# Fitting an antibody to ribosomal protein uL24

A glutamate on a loop of uL24, a protein of the bacterial large ribosomal subunit, was the most distinctive residue of this binding site. The starting antibody Fv surrounded it with its heavy-chain CDR-H3 loop, engaging both its side chain and its backbone.

The target sequence: MRLRVGDRVKVITGKDVGQVSRISRVIPKMNKVIVEGVNTARRHQRPQSGTMQGGIIDKDMPIDASNVMIVCEECGPTKVGKRFDDRGKHRVCRKCGGDL

The starting antibody: VH: EVQLVESGGGLVQPGGSLRLSCAASGFAFQNFEMNWVRQAPGKGLEWVGQIFDKLKGYTTHYAESVKGRFTISRDDSKNSLYLQMNSLKTEDTAVYYCARPMLTEGTIGYWGQGTTVTVSS VL: DIVMTQTPLSLSVTPGQPASISCKSSQSVLTRPGYNRLNWVLQKPGQSPQRLIYEASNRVSGVPDRFSGSGSGTDFTLKISRVEAEDVGVYYCMQYYDLYTFGQGTKLEIK

Structure prediction before any mutation:
């Protein structure tokens, strides 16, 4: 998974298309991400073991990683490239070469 | 480097109209939402409105103080943002800034130098 | 609309002394999973606004560590641990939770 928690991404398809927000969780096994304020659903939260607290909450549900693109400050939505230097591997914008 | 240059300010009578322009360079303008922010003389900053990119259908939003009187538009082929101001009032007197979000930090981060609009009899 | 209220509106500080500015929002600007959509900007005399703090507490690159932000939800504070002459200007909080709204500004002066 090239995407990381904290990355700014733009939703490129689906009902939330055009939204720019931050990845809050990455689920590599399913190639999914959770993006703040994207694909929001109301869920009943079950009480945790040893507690009686639960209720209805809003949750941002997973979406396919293919539905988002990382954003570059100069290029907008872009693909992730790699650069190796003396400090190791870095993610870069494939359009302009800038750090991601 | 991101550059935003406003133009079209001037003196206009109450009830008049004026069109502001913002020339953008140093970034892929068509992929970014754009904003107008103003500052009345000796007063604080006030957000005026925004226009989204093509992916969000060029949707616009306005502050209540200008809704119905101001129209934001853009021409992606010219890297230009526009503000059409109609039915101008003396309280619309301000420096008008073109502004763009700083996407990596999630806030407005790029500002032009501003253009001055004076609405006076 | 989310209303941002700053206090004080004016501050006069001896160089080397601390300064503190309060910003209160009319509703929470805290997102899920827990980011405060609140920034602080400084407008120095004759200049366009410049960013200081984003997400309530993160300093923008290049901002001196004497600036710090704190708070969550509806109550936020900008602190300057030791005011310097270059810190003169008007400080604004701005919410970016739903569209954008600025506070009224706090003018900082050196006495």
């Amino acid at each position: 998974m090239r995407l990381r928690v904290g990355d700014r991404v733009k939703v490129i398809t689906g009902k939330d298309v055009g939204q720019v927000s931050r990845i809050s969780r990455v689920i590599p096994k399913m190639n999914k991400v959770i993006v703040e304020g994207v694909n929001t659903a109301r869920r009943h939260q079950r009480p945790q073991s040893g507690t009686m607290q639960g209720g209805i909450i809003d949750k941002d549900m997973p979406i396919d990683a293919s539905n988002v693109m990382i954003v570059c400050e100069e290029c907008g939505p872009t693909k992730v490239g790699k650069r190796f230097d003396d400090r190791g591997k870095h993610r870069v914008c494939r359009k302009c070469g800038g750090d991601l | 480097e991101v550059q935003l240059v406003e133009s079209g300010g001037g003196l206009v009578q109450p009830g008049g109209s004026l069109r502001l322009s913002c020339a953008a360079s140093g970034f892929a303008f068509q992929n970014f939402e754009m904003n107008w922010v103003r500052q009345a003389p000796g007063k604080g900053l006030e957000w005026v409105g925004q226009i989204f990119d093509k992916l969000k259908g060029y949707t616009t939003h306005y502050a209540e103080s200008v809704k119905g009187r101001f129209t934001i538009s853009r021409d992606d082929s010219k890297n230009s943002l526009y503000l059409q101001m109609n039915s101008l009032k003396t309280e619309d007197t301000a420096v008008y800034y073109c502004a763009r979000p700083m996407l990596t930090e999630g806030t407005i981060g790029y500002w032009g130098q501003g253009t001055t609009v004076t609405v006076s009899s | 609309d989310i209303v941002m209220t700053q206090t004080p509106l004016s501050l006069s500080v001896t160089p080397g002394q601390p300064a503190s500015i309060s910003c209160k929002s009319s509703q929470s600007v805290l997102t899920r999973p827990g980011y405060n959509r609140l920034n602080w900007v400084l407008q120095k005399p004759g200049q366009s606004p410049q960013r200081l703090i984003y997400e309530a507490s993160n300093r923008v690159s290049g901002v001196p560590d004497r600036f710090s932000g704190s708070g969550s939800g509806t109550d936020f504070t900008l602190k300057i641990s030791r005011v310097e002459a270059e810190d003169v200007g008007v400080y604004y909080c701005m919410q970016y939770y739903d569209l954008y709204t600025f506070g009224q500004g706090t003018k900082l002066e050196i006495k």

All structures here were predicted by computer, and all outcomes were calculated from their interfaces rather than measured. Numbering runs sequentially along each chain, not by an antibody scheme. Antibody residues are marked heavy or light, and the rest, including that glutamate, Glu73, belong to the target. Each trial was made on, and compared with, the best design so far, called the template.

## The first CDR loop of each chain

Trial 1 changed heavy Phe27 to Gly in CDR-H1, and computed binding went down. The phenyl ring had rested against the target's Glu74, and without it no reliable placement of the antibody was found. Glycine offers no side chain for packing and makes a backbone more flexible, and either effect may have contributed.

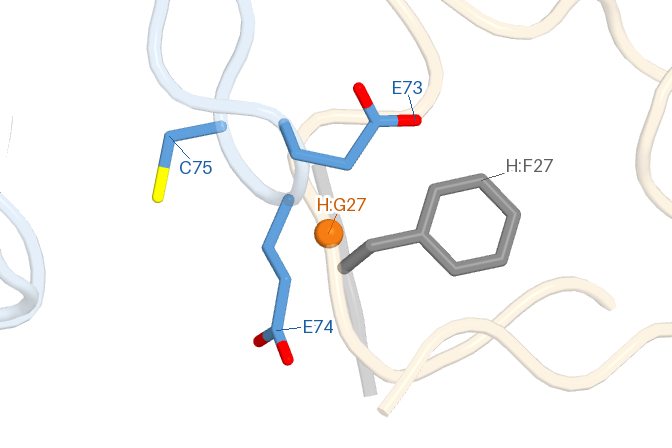
Heavy Phe27 to Gly beside Glu73, Glu74 and Cys75, with the old side chain gray, the new one orange and the target's residues blue. Throughout, dashed lines are the polar contacts of just the one model drawn; the text counts only contacts that most of the models share.

In trial 2, light Arg32 to Asn in CDR-L1 lowered computed binding. The arginine had lain against Asp58, hydrogen-bonded to its backbone and formed a salt bridge with Asp60. The variant's pose was uncertain, but a short, neutral amide would probably be a poor replacement for a long cation at this acidic patch.

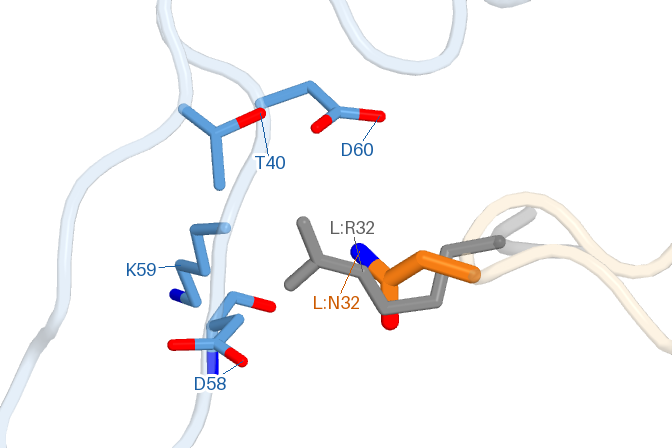
Light Arg32 to Asn, laid onto the template's pose, near the target's Asp58 and Asp60.

Heavy Asn31 to Ser, in CDR-H1, sent computed binding down in trial 3. The asparagine had hydrogen-bonded to the backbone of Cys75 and touched Pro77, while its own backbone bonded to Lys10. Serine may be too small to cover this surface, although the predicted complex was too doubtful to confirm that.

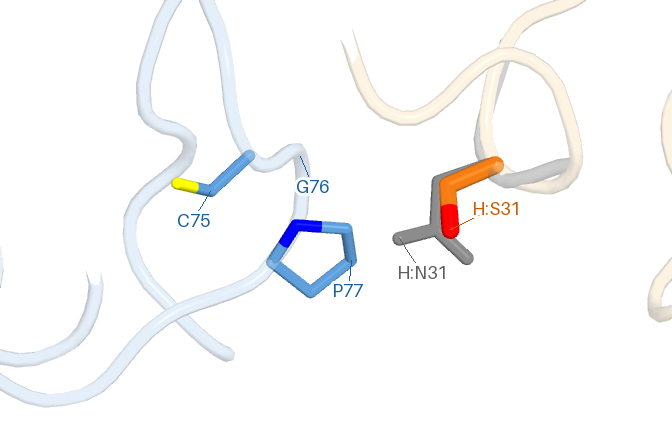
Heavy Asn31 to Ser, superimposed on the template's pose, with the target's Cys75, Gly76 and Pro77.

Trial 4 took heavy Ala28 to Ser in the same loop, and computed binding fell. Alanine had sat against Cys75 and shared a backbone-to-backbone hydrogen bond with Glu74. No trustworthy pose emerged for the variant. One possibility is that the added hydroxyl, which needs water or a bonding partner, suited this close approach less well than a plain methyl group.

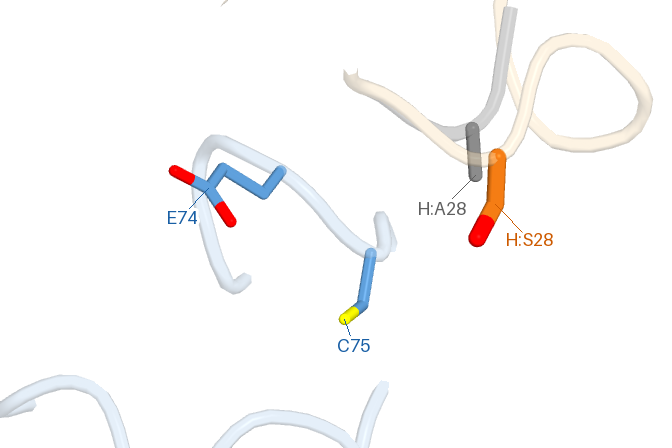
Heavy Ala28 to Ser next to the target's Glu74 and Cys75.

## CDR-L1 and the acidic patch

With light Pro33 to Tyr in trial 5, computed binding went up sharply. Proline had lain against Ser24 and Glu36. Tyrosine packed against Glu36 and Asp60, and formed hydrogen bonds with Asp60 and the backbone of Gly37. A broad ring tipped with a hydroxyl seems well suited here, since it can cover surface and satisfy polar groups at once.

The neighbours adjusted too. Light Tyr35 gained packing and a hydrogen bond with Glu36, while light Thr31 lost its contacts with that glutamate and light Arg37 lost its salt bridge to it. This variant became the template.

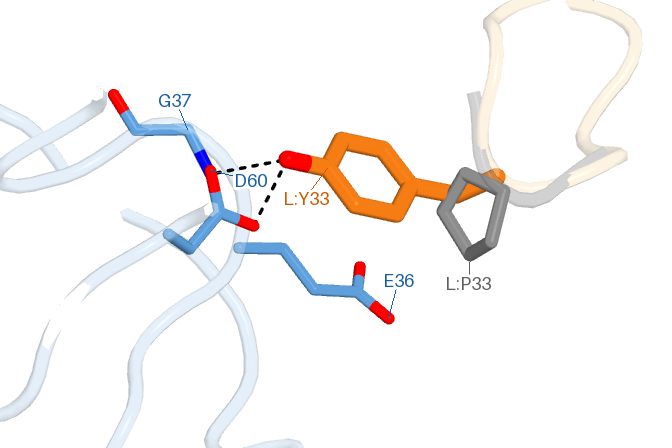
Light Pro33 to Tyr, with the old antibody laid onto the new pose, beside the target's Glu36, Gly37 and Asp60.

Trial 6, light Arg32 to Ser, brought computed binding down steeply. Serine made no lasting contact with the target, so the salt bridge to Asp60 and the hydrogen bond to the Asp58 backbone were gone. Light Arg37 also ended up near the target's Arg22, a potentially repulsive pairing. As with asparagine, the likely problem was a loss of reach and positive charge.

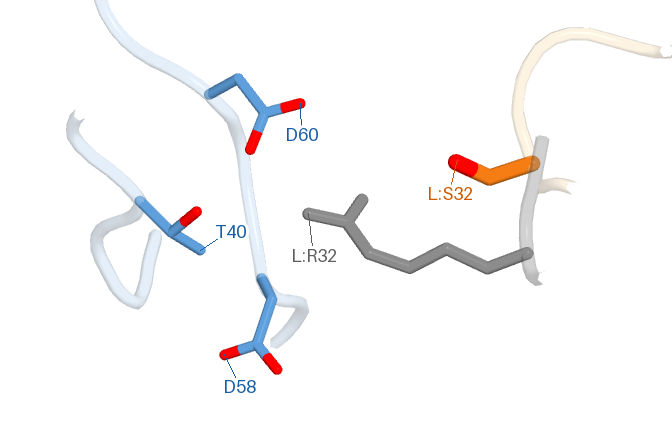
Light Arg32 to Ser with the target's Thr40, Asp58 and Asp60.

## The heavy chain around Lys10

Trial 7 changed heavy Leu103 to Tyr in CDR-H3 and left computed binding about where it was. Leucine had touched Val71 and used its backbone to hydrogen-bond with Arg8 and Glu73. Tyrosine kept the Val71 and Glu73 contacts, reached Val20 and Gly76, and hydrogen-bonded to Lys10. However, the bond to Arg8 disappeared, as did a side-chain hydrogen bond from heavy Thr104 to Glu73. Gains and losses may have cancelled, and the template kept its leucine.

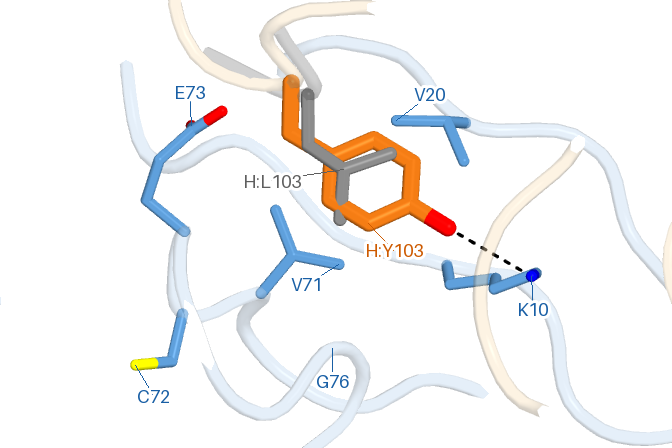
Heavy Leu103 to Tyr among the target's Lys10, Val20, Val71, Glu73 and Gly76.

Trial 8 combined heavy Phe27 to Leu with heavy Asp53 to Leu in CDR-H2, and computed binding dropped a long way. The aspartate had formed a salt bridge with Lys10, which its replacement only grazed. The leucine at heavy position 27 likewise hardly reached Glu74. Nearby, heavy Ala28 lost its hold on Glu74 and Cys75, and heavy Asn31 lost its bond to the Cys75 backbone. The damage spanned both loops and cannot be assigned to either substitution alone.

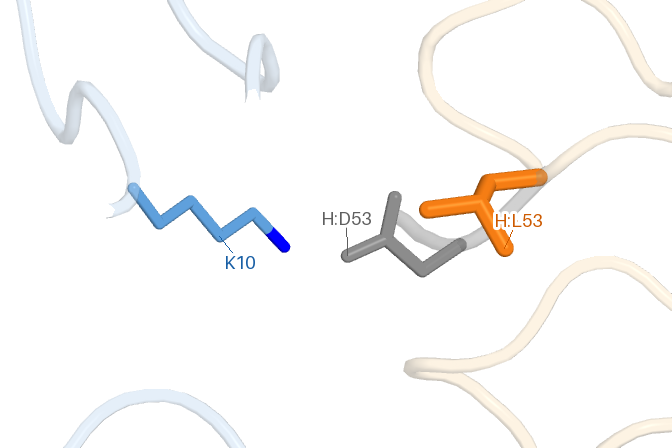
Heavy Asp53 to Leu opposite the target's Lys10.

Heavy Asp53 to Trp, made alone in trial 9, drove computed binding far down. The complex could not be modelled with confidence, but a bulky, neutral indole cannot reproduce the salt bridge to Lys10. Together with the leucine variant, this suggests that the lysine is best met by a negative charge.

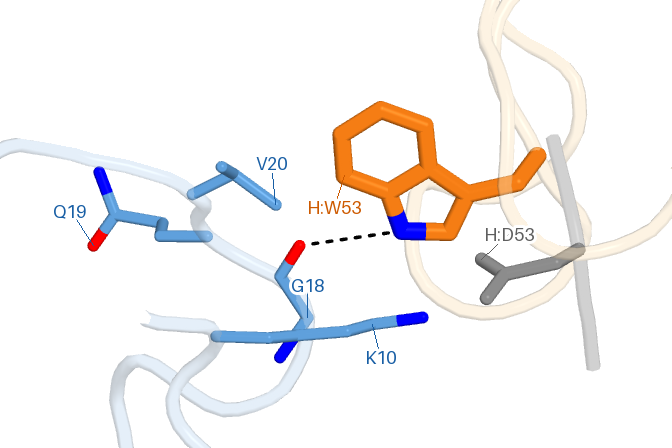
Heavy Asp53 to Trp with the target's Lys10, Gly18, Gln19 and Val20.

## The surfaces at Asp60 and Glu73

In trial 10, light Tyr33 to Lys produced a large fall in computed binding. The tyrosine had covered Glu36 and Asp60 and bonded to Asp60 and Gly37, whereas the lysine variant had no dependable pose. A cation might seem a natural partner for these carboxylates, but ring shape and hydroxyl placement apparently mattered more at this position.

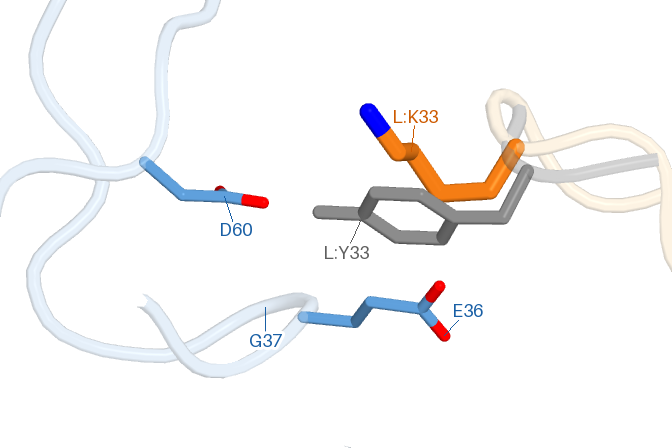
Light Tyr33 to Lys, laid onto the template's pose, near the target's Glu36, Gly37 and Asp60.

Trial 11 changed heavy Thr104 to Glu in CDR-H3, and computed binding went down heavily. Threonine had hydrogen-bonded to Glu73 through its side chain, and to Arg8 and Glu73 through its backbone. The variant's arrangement remained unclear. Replacing a small hydrogen-bond donor with a longer acid plausibly set up repulsion with Glu73.

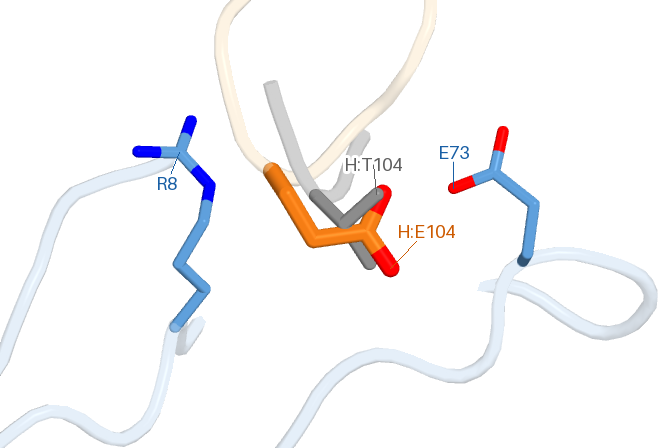
Heavy Thr104 to Glu, overlaid on the template's pose, with the target's Arg8 and Glu73.

Trial 12 paired heavy Met102 to His, in CDR-H3, with light Arg32 to Asn, and computed binding fell sharply. Histidine lay against Glu73 as methionine had, but asparagine merely brushed Asp58 and lost the arginine's bonds to Asp58 and Asp60. Light Tyr35 lost its hydrogen bond to Glu36, and light Arg37 approached the like-charged Arg22. A new hydrogen bond from heavy Tyr110 to Glu73 and a salt bridge from light Glu55 to Arg8 did not compensate. Trial 2 makes the asparagine a likely contributor, though the histidine was never tested alone.

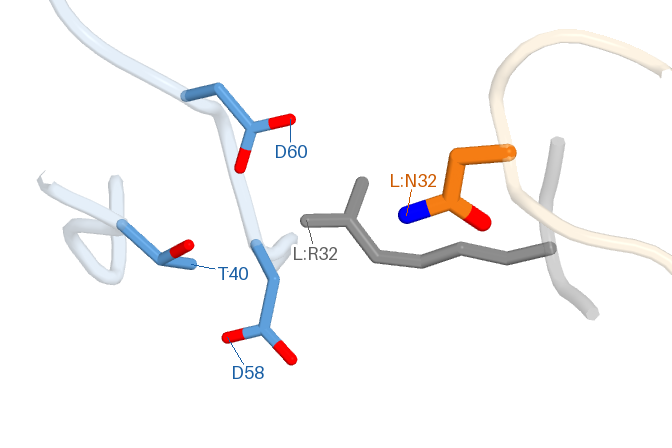
Light Arg32 to Asn beside the target's Thr40, Asp58 and Asp60.

Heavy Gly26 to Ser, in CDR-H1, and light Arg32 to Leu together pulled computed binding far down in trial 13. Heavy position 26 scarcely met Glu74 with either residue. Leucine found no steady partner where arginine had held Asp58 and Asp60, and light Arg37 again came close to Arg22. The substitutions were not separated, but the result fits the other replacements of this arginine, all of which removed its charge.

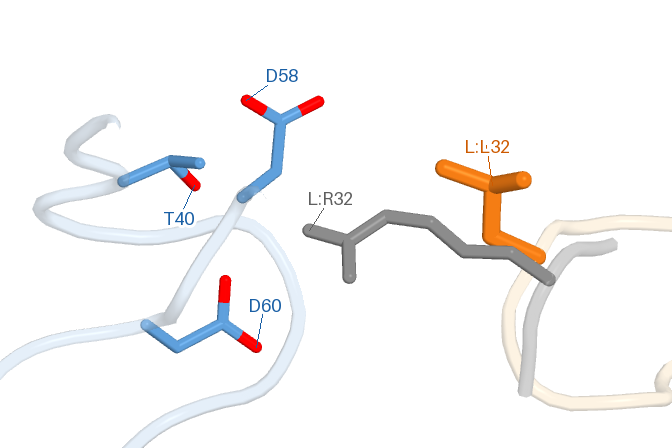
Light Arg32 to Leu facing the target's Thr40, Asp58 and Asp60.

## Along the stretch from Glu73 to Pro77

Trial 14 combined heavy Asn31 to His with heavy Pro101 to Glu in CDR-H3, and computed binding went up. Histidine kept the backbone hydrogen bond to Lys10, gave up the bond to Cys75, and lay against Gly76 as well as Pro77. Heavy position 101 had only marginal contact with Glu73 before and after. A flat ring may fit well over the glycine and proline, but removing a proline from CDR-H3 could also have altered that loop, so neither substitution can take sole credit. Both were carried into the template.

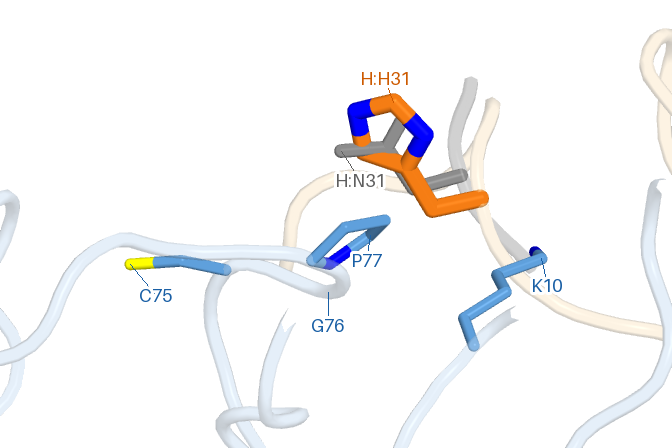
Heavy Asn31 to His with the target's Lys10, Cys75, Gly76 and Pro77.

After heavy His31 to Tyr in trial 15, computed binding was essentially unchanged. Tyrosine made the same backbone bond to Lys10 and covered the same Gly76 and Pro77 surface. Either aromatic ring appeared to serve, and histidine stayed in the template.

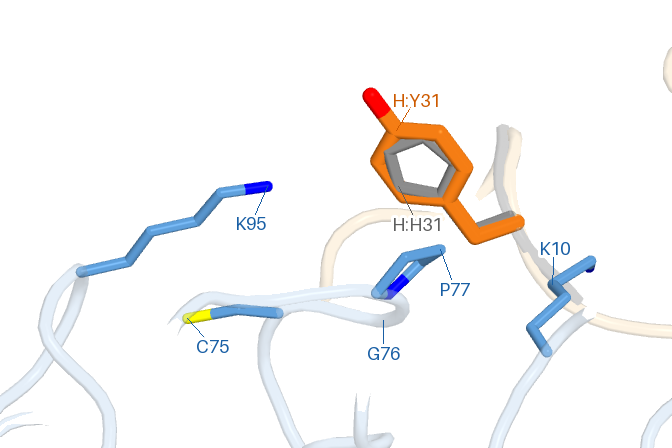
Heavy His31 to Tyr near the target's Lys10, Gly76, Pro77 and Lys95.

In trial 16, heavy Met102 to Asn came with light Arg37 to Trp in CDR-L1, and computed binding dropped steeply. Asparagine exchanged methionine's packing against Glu73 for a hydrogen bond. Tryptophan removed a positive charge from the vicinity of Arg8 and Arg22 but made no stable contact itself, and the antibody shifted on the target. Gaining a bond and relieving a repulsion both sound helpful, so these contacts do not readily explain the loss. Either substitution could have caused the shift, and neither was kept.

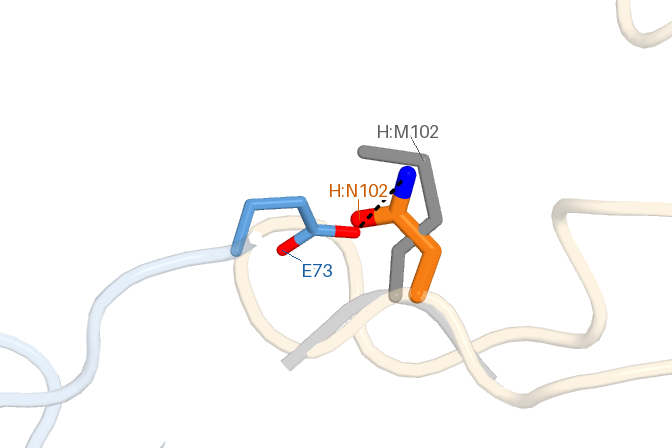
Heavy Met102 to Asn beside the target's Glu73.

## The whole interface

The best design was the template from trial 14, carrying light Pro33 to Tyr, heavy Asn31 to His and heavy Pro101 to Glu. Its computed binding was far above that of the start, and its interface was predicted with confidence.

Its sequence: VH: EVQLVESGGGLVQPGGSLRLSCAASGFAFQHFEMNWVRQAPGKGLEWVGQIFDKLKGYTTHYAESVKGRFTISRDDSKNSLYLQMNSLKTEDTAVYYCAREMLTEGTIGYWGQGTTVTVSS VL: DIVMTQTPLSLSVTPGQPASISCKSSQSVLTRYGYNRLNWVLQKPGQSPQRLIYEASNRVSGVPDRFSGSGSGTDFTLKISRVEAEDVGVYYCMQYYDLYTFGQGTKLEIK

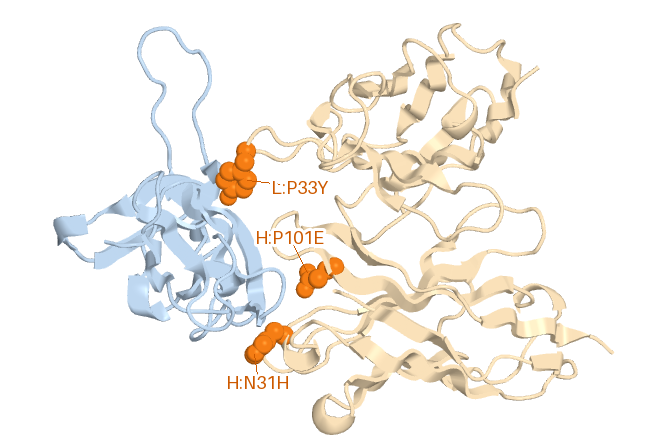
The whole final complex, with the target pale blue, the antibody pale orange and the side chains that differ from the start as orange spheres.

At the target's acidic patch of Glu36, Asp58 and Asp60, the predictions favored a long cation beside a hydrogen-bonding aromatic ring, supplied by light Arg32 and light Tyr33. Around Glu73, they favored a CDR-H3 that offered backbone hydrogen bonds, the small hydroxyl side chain of heavy Thr104 and a salt bridge from heavy Arg100, which was never varied. Lys10 was best matched by the acid of heavy Asp53. From Glu74 to Pro77, the preferred surface had a phenyl ring at heavy 27, a small nonpolar side chain at heavy 28 and histidine or tyrosine at heavy 31, the last assessed only alongside heavy Glu101. Heavy 103 accepted leucine or tyrosine.

The predictions argued against neutral replacements for light Arg32 or heavy Asp53, smaller side chains at heavy 27 or 31, serine at heavy 28 and an acid at heavy 104. They also disfavored lysine at light 33, where a complementary charge did not make up for the loss of the tyrosine.